The site on this target, a RecO N-terminal domain-containing protein from the Parcubacteria group, posed a problem of mixed chemistry. Aromatic rings lay beside several arginines, so a binder had to cover nonpolar surface while accommodating positive charge. The starting design was a 63-residue minibinder.

Target sequence: MAYAIYITEALVCGSRQNNTSDMSYLLFTREAGMIWASAKSAREERSKHRYALQDFSLARMSLVRGKGGWRVTGAESLENLYFRSPSREARTLLRNTVRLLRRFLHGESSAPALYDDVVGTLQALSDNAKEDIEFVLALRILHALGYIAPKDVYRVLIETANAHEACAALSPESAAHGRKAIERALTASQL

Starting binder: MFTSEQYKSALEDAKEDGVPLDDGRDHLKGFLKLAAGDPEKSAQIQFNLDIVKQAMAEQAAAQ

Computed backbone of the complex, before any changes:
Amino acid sequence: MAYAIYITEALVCGSRQNNTSDMSYLLFTREAGMIWASAKSAREERSKHRYALQDFSLARMSLVRGKGGWRVTGAESLENLYFRSPSREARTLLRNTVRLLRRFLHGESSAPALYDDVVGTLQALSDNAKEDIEFVLALRILHALGYIAPKDVYRVLIETANAHEACAALSPESAAHGRKAIERALTASQL
Amino acid sequence: MFTSEQYKSALEDAKEDGVPLDDGRDHLKGFLKLAAGDPEKSAQIQFNLDIVKQAMAEQAAAQ
């Protein structure tokens, strides 16, 4: 069995301490989906991995898939989406989006289009980030993951090139139907 | 976003949200390395680093 090496962009969505002295990090990766990956010496202050593996870090990573799971072999921080966020609203939207991904995105399947949509939306947040962006992005995520069917009334919100642009098509009717679709998906995920 | 007021706002939110303030310090240290050779940008980043260090010291004193 050969070890696979992955070079991928990733968003750090969380962490946990292993039973050993090592840390594991929950990574939304462009090339391998949502994975837990271990990192050695996470507590060393001089480690570049420590800076790149903090919550909400966007980083370029080298990963190895072995029999014991994923391991981080290199990480270069690109930015921290929390501390670069321009407003309370943008930071709240970031945290809620990561929470949604953690709840619904499972498995190690590559989803580059979803990754680009989510990360591109989060990188483009402005001083006046709106609840509309959060709602539209949530709808797009849940549809991409198969929890929401694309009904005619809100299909444009899903099929427009990006979430920021899709907000221009938002109406009271598409919002009402989209919110009900999200509520059903949230209820179903508890099963 | 490197204005001092915006960074102070992010630090206040981090306290409320439970995001460690030393993550903000580490973020700025990374940017300081990238700003090597630009004295004006380096000075602004260093100023924000001093703000974050003060906030961490105040947090430690308050327990």

Every structure and outcome described here was computed, not measured. Each mutant was built on and compared with the best design so far, called the template.

## Mutant 1: position 14

The first mutant had leucine in place of Ala14, a residue of binder helix 1 that lay against target Tyr82 and Phe83 and made a backbone hydrogen bond to Tyr82. Predicted binding was reduced, and the starting design remained the template. The binder could not be placed reliably, which suggested that leucine was too large for the space.

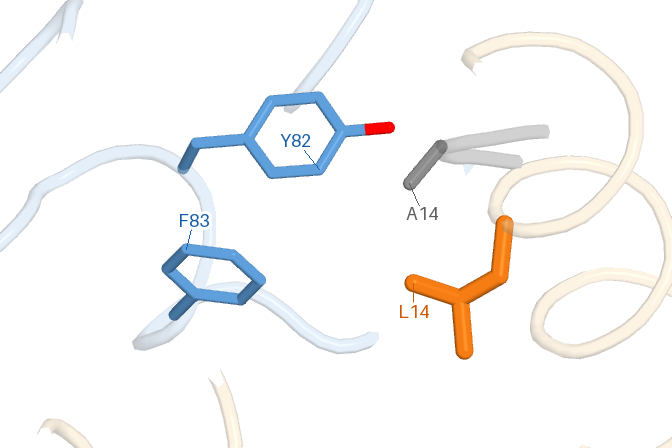
Leucine (orange) in place of binder Ala14 (gray), with target Tyr82 and Phe83 (blue). Dashes in these pictures mark polar contacts in a single prediction; only those that persist from model to model count as bonds in the text.

## Mutant 2: position 23

In binder helix 2, tyrosine was put in place of Asp23, which had touched target Gln54 and Phe83. Predicted binding improved, and this mutant became the template. The tyrosine kept both contacts and reached target Asp55, while binder His27 gained target Glu79 and Arg84. The ring probably covered this patch better than a short carboxylate could.

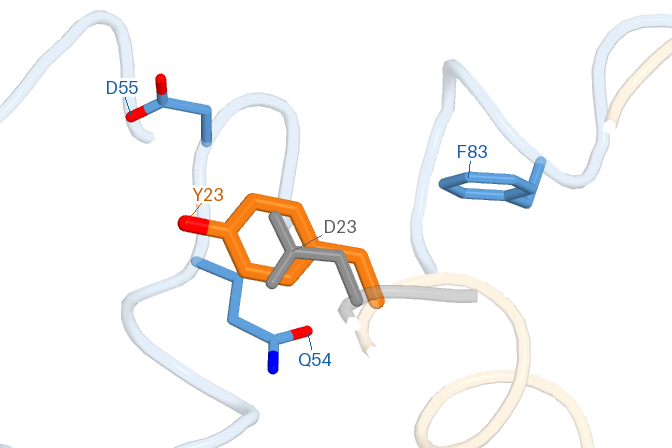
Tyrosine in place of binder Asp23, with target Gln54, Asp55 and Phe83.

## Mutant 3: position 14

This mutant carried tryptophan in place of Ala14, the binder's methyl group against target Tyr82 and Phe83. The predicted loss was large, and alanine stayed. No dependable complex emerged, as might be expected if a still bulkier side chain worsened the crowding.

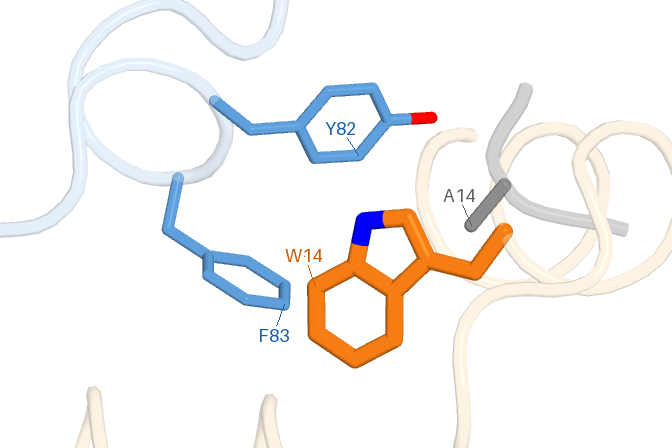
Tryptophan in place of binder Ala14, beside target Tyr82 and Phe83.

## Mutant 4: positions 10 and 13

Binder helix 1 received threonine in place of Ala10 and serine in place of Asp13. The alanine had only grazed target Tyr82, Phe83 and Arg91; the aspartate had formed salt bridges with target Arg88 and Arg91 and a backbone hydrogen bond to Tyr82. Predicted binding was essentially unchanged, and the template was retained.

Both new residues hydrogen-bonded to target Arg91, and the threonine also met Phe83. These additions may have offset the missing salt bridges and two other lost contacts, binder Tyr7 with target Phe83 and binder His27 with target Glu79.

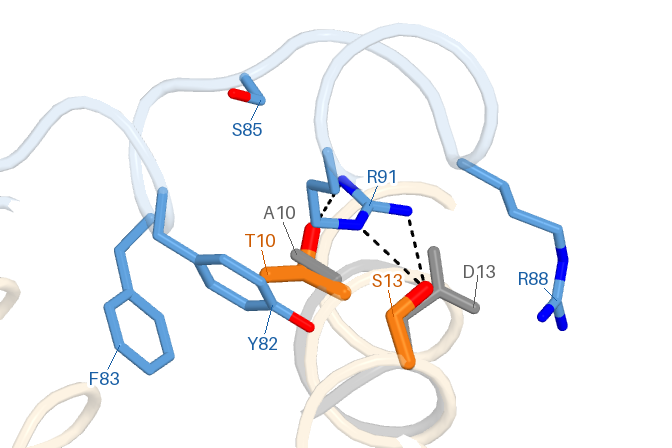
Threonine and serine in place of binder Ala10 and Asp13, with target Tyr82, Phe83, Ser85, Arg88 and Arg91.

## Mutant 5: positions 25 and 31

Binder helix 2 took lysine in place of Arg25, which sat near the like charge of target Arg50, and leucine in place of Phe31, which had no consistent target partner. Predicted binding stayed about level, and neither mutation was kept. Neither new residue engaged the target steadily, which may explain the tolerance, although binder His27 lost touch with target Glu79.

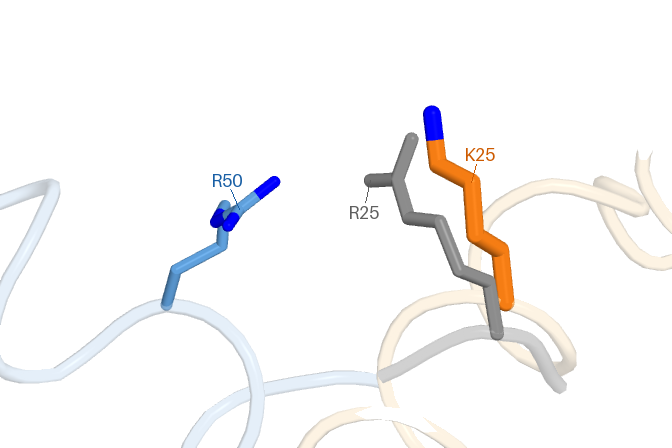
Lysine in place of binder Arg25, with target Arg50.

## Mutant 6: position 25

Next came valine in place of Arg25, the binder's positive charge near target Arg50. Predicted binding was greatly reduced, and arginine remained. No reliable complex was modelled, and the contacts did not explain the loss. Since lysine had been tolerated, one possibility was that the β-branched valine suited the helix poorly.

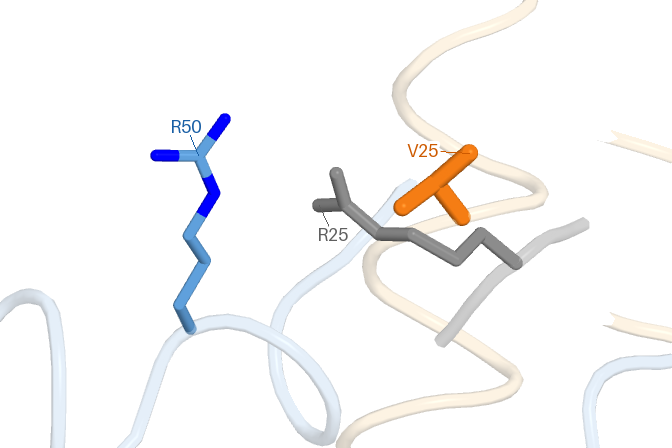
Valine in place of binder Arg25, with target Arg50.

## Mutant 7: positions 10 and 27

This mutant combined tryptophan in place of Ala10 with threonine in place of His27. The binder's alanine had skimmed target Tyr82, Phe83 and Arg91, while its histidine, in helix 2, had rested on target Glu79, Asn80, Phe83 and Arg84. A large predicted loss followed, so the template stood. The binder's placement became uncertain; crowding by tryptophan, removal of the histidine ring, or both could have been responsible.

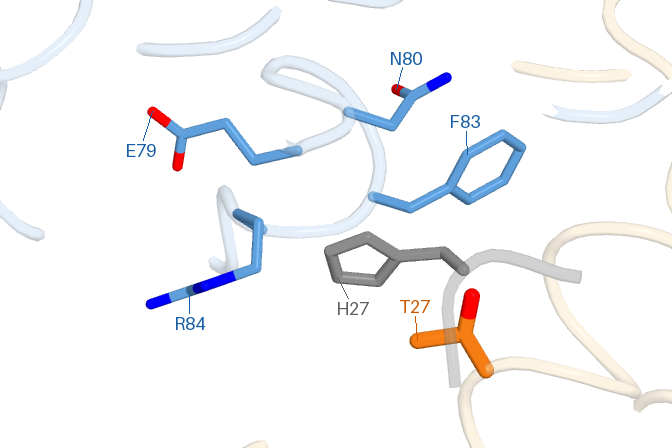
Threonine in place of binder His27, with target Glu79, Asn80, Phe83 and Arg84.

## Mutant 8: position 27

Phenylalanine in place of His27 changed the binder ring that lay on target Glu79, Asn80, Phe83 and Arg84. Predicted binding was reduced, and histidine was kept. The new ring still met target Asn80 and Phe83 but neither charged residue, suggesting that histidine's polar nitrogens suited these surroundings.

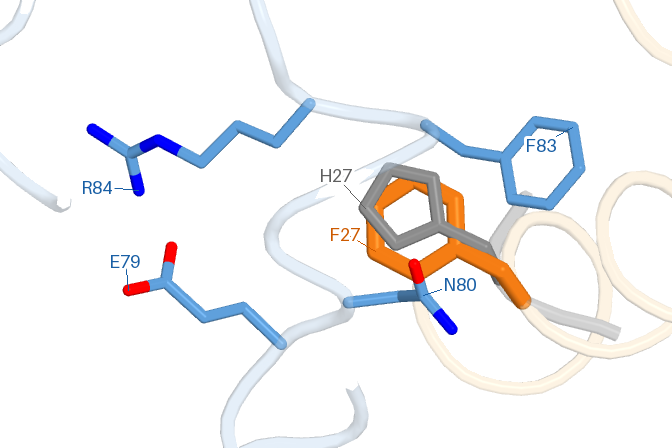
Phenylalanine in place of binder His27, with target Glu79, Asn80, Phe83 and Arg84.

## Mutant 9: positions 2 and 14

Leucine in place of Phe2, a binder loop residue touching target Arg84, was paired with valine in place of Ala14, which faced target Tyr82 and Phe83. Predicted binding fell sharply, and the pair was set aside. There was no trustworthy complex to inspect. Earlier results at position 14 cast suspicion on valine, but this mutant could not separate the two mutations.

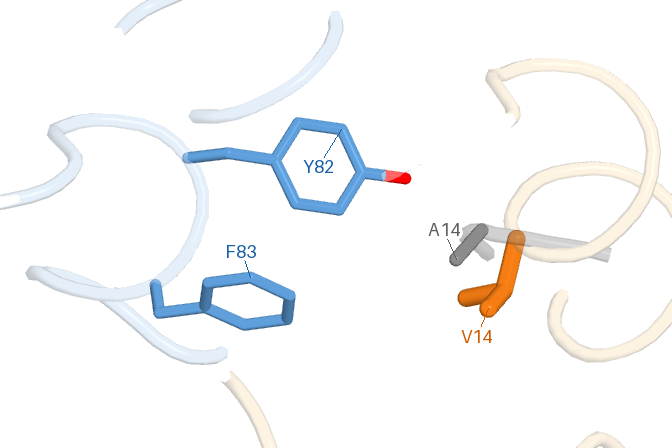
Valine in place of binder Ala14, with target Tyr82 and Phe83.

## Mutant 10: position 17

Glutamate was put in place of Asp17, a residue of binder helix 1 that hydrogen-bonded to target Tyr82 and formed salt bridges with target Arg88 and Arg95. The result was a predicted loss, and aspartate stayed. Glutamate held on to target Tyr82 and Arg95 but not Arg88. Its extra methylene probably moved the carboxylate out of position to serve both arginines.

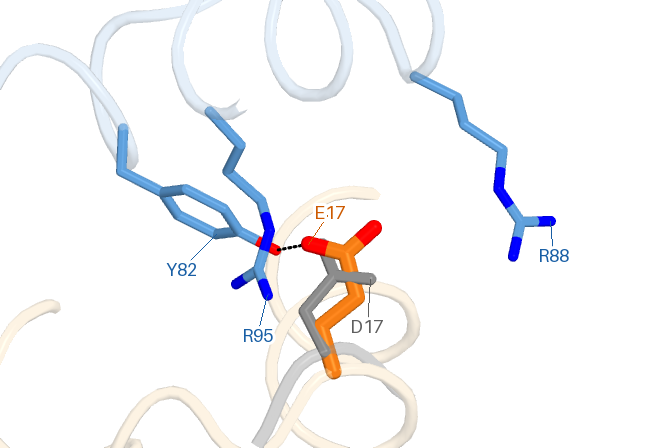
Glutamate in place of binder Asp17, with target Tyr82, Arg88 and Arg95.

## Mutant 11: positions 7 and 30

The binder received threonine in place of Tyr7, which had leaned on target Phe83 from helix 1, and valine in place of Gly30, a helix 2 residue without a regular target contact. The predicted gain was large, and both mutations entered the template.

The threonine made no lasting target contact, and the valine only brushed target Ser77 and Leu78. Elsewhere, binder Phe2 and Ala10 settled against target Phe83, and binder His27 hydrogen-bonded to the backbone of target Asn80. Replacing a flexible glycine may have steadied helix 2, or removing tyrosine may have allowed a closer fit. Neither mutation was tested alone.

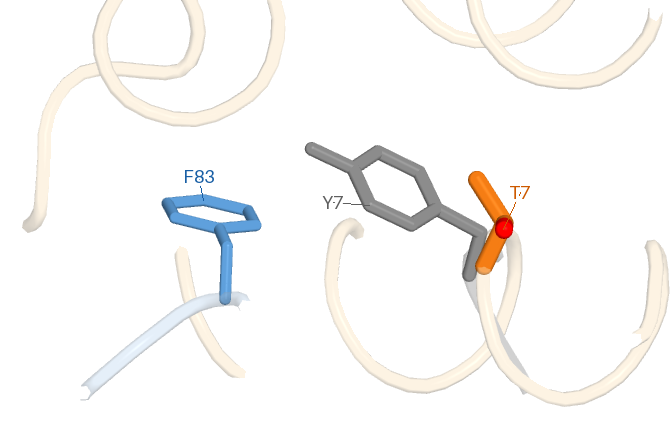
Threonine in place of binder Tyr7, with target Phe83.

## Mutant 12: position 14

Valine in place of Ala14, the binder residue against target Tyr82 and Phe83, was now tried singly. Predicted binding was greatly reduced, and the template kept alanine. Again no reliable complex appeared, suggesting that even two extra methyl groups were too many.

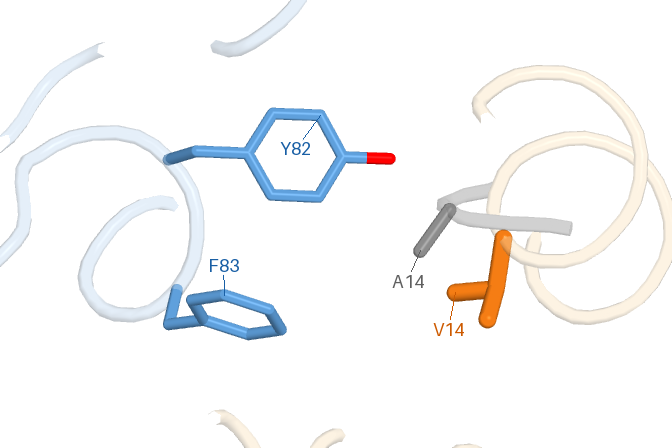
Valine in place of binder Ala14, beside target Tyr82 and Phe83.

## Mutant 13: position 19

This mutant had histidine in place of Val19, which rested on target Tyr82 and Phe83 from the loop between binder helices 1 and 2. It gave a large predicted loss and was not carried forward. Histidine touched both rings and also target Phe56, but binder Gln6 lost a hydrogen bond to target Asp127, and binder Tyr23 left target Asp55. The larger, more polar side chain may have shifted the binder.

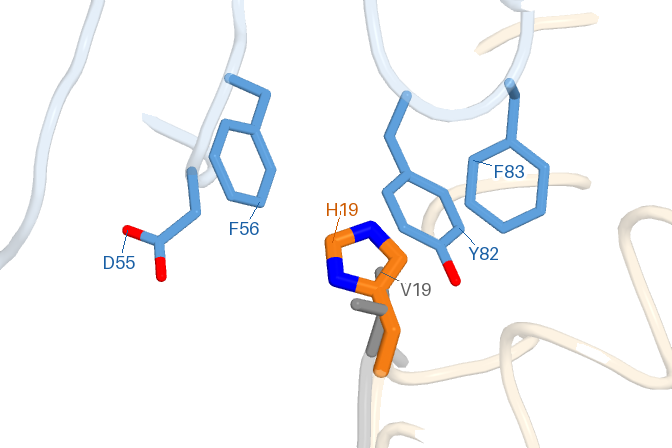
Histidine in place of binder Val19, with target Asp55, Phe56, Tyr82 and Phe83.

## Mutant 14: position 2

Leucine in place of Phe2 was tried alone, with the binder's phenylalanine now lying along target Phe83, Arg84, Ser85 and Pro86. Predicted binding was improved, giving a new template. Leucine kept all these contacts except Phe83. Binder Gln6 traded its hydrogen bond to target Asp127 for contact with target Pro86, and binder Ala10 met target Arg91. The smaller side chain perhaps let helix 1 seat better.

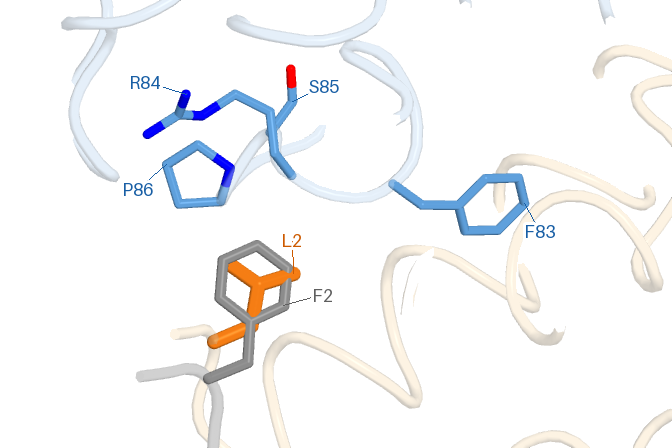
Leucine in place of binder Phe2, with target Phe83, Arg84, Ser85 and Pro86.

## Mutant 15: position 22

Binder helix 2 took glutamate in place of Asp22, which only just reached target Gln54. Predicted binding was about the same, and aspartate remained. Glutamate made an equally faint contact, so length probably mattered little at this edge.

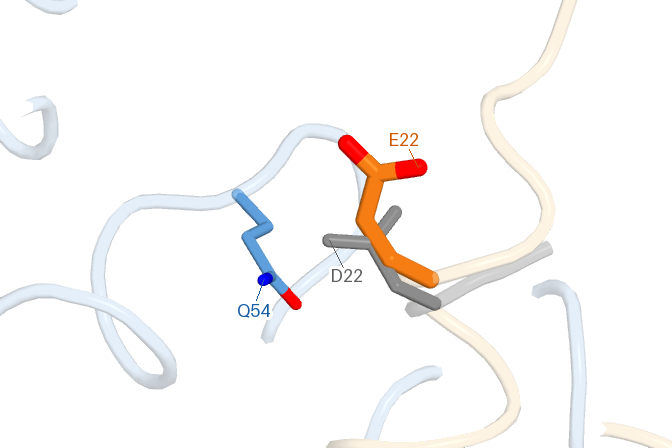
Glutamate in place of binder Asp22, with target Gln54.

## Mutant 16: position 9

Aspartate was put in place of Ser9, which hydrogen-bonded to target Arg91 from binder helix 1. This left predicted binding essentially unchanged, and serine was retained. The aspartate scarcely met the arginine, though charge attraction may have compensated for the lost hydrogen bond.

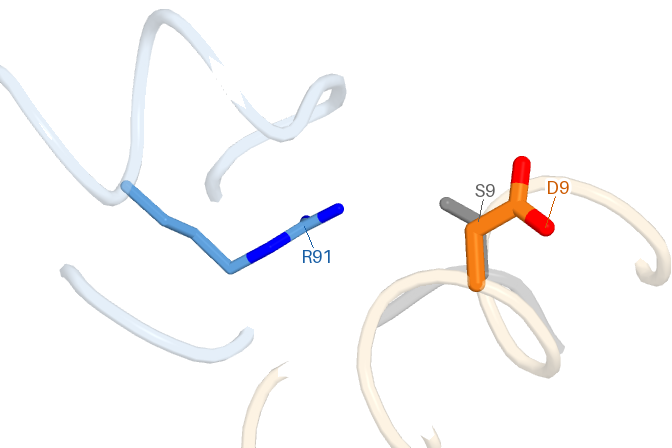
Aspartate in place of binder Ser9, with target Arg91.

## What the predictions favored

The best design was mutant 14, with leucine in place of Phe2, threonine in place of Tyr7, tyrosine in place of Asp23 and valine in place of Gly30. Its predicted binding was greatly improved over the start, and its interface was modelled with confidence.

Final binder: MLTSEQTKSALEDAKEDGVPLDYGRDHLKVFLKLAAGDPEKSAQIQFNLDIVKQAMAEQAAAQ

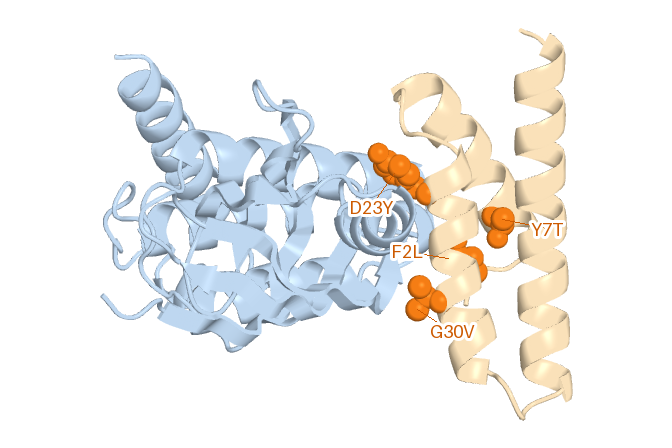
The whole final complex, with the target pale blue, the binder pale orange and side chains that differ from the start as orange spheres.

The predictions favored a close fit around target Tyr82 and Phe83, with alanine at binder position 14, a compact nonpolar valine at 19, tyrosine at 23 and a polar histidine ring at 27. Binder Asp13, Glu16 and Asp17 answered the charges of target Arg88, Arg91 and Arg95. The shorter acid was preferred at binder position 17, whereas serine was tolerated at 13 alongside threonine at 10. Leucine at 2 was also favored, as was threonine at 7 together with valine at 30.

On the binder, the predictions argued against enlarging position 14, against histidine at 19, valine at 25 or phenylalanine at 27, and against combining tryptophan at 10 with threonine at 27.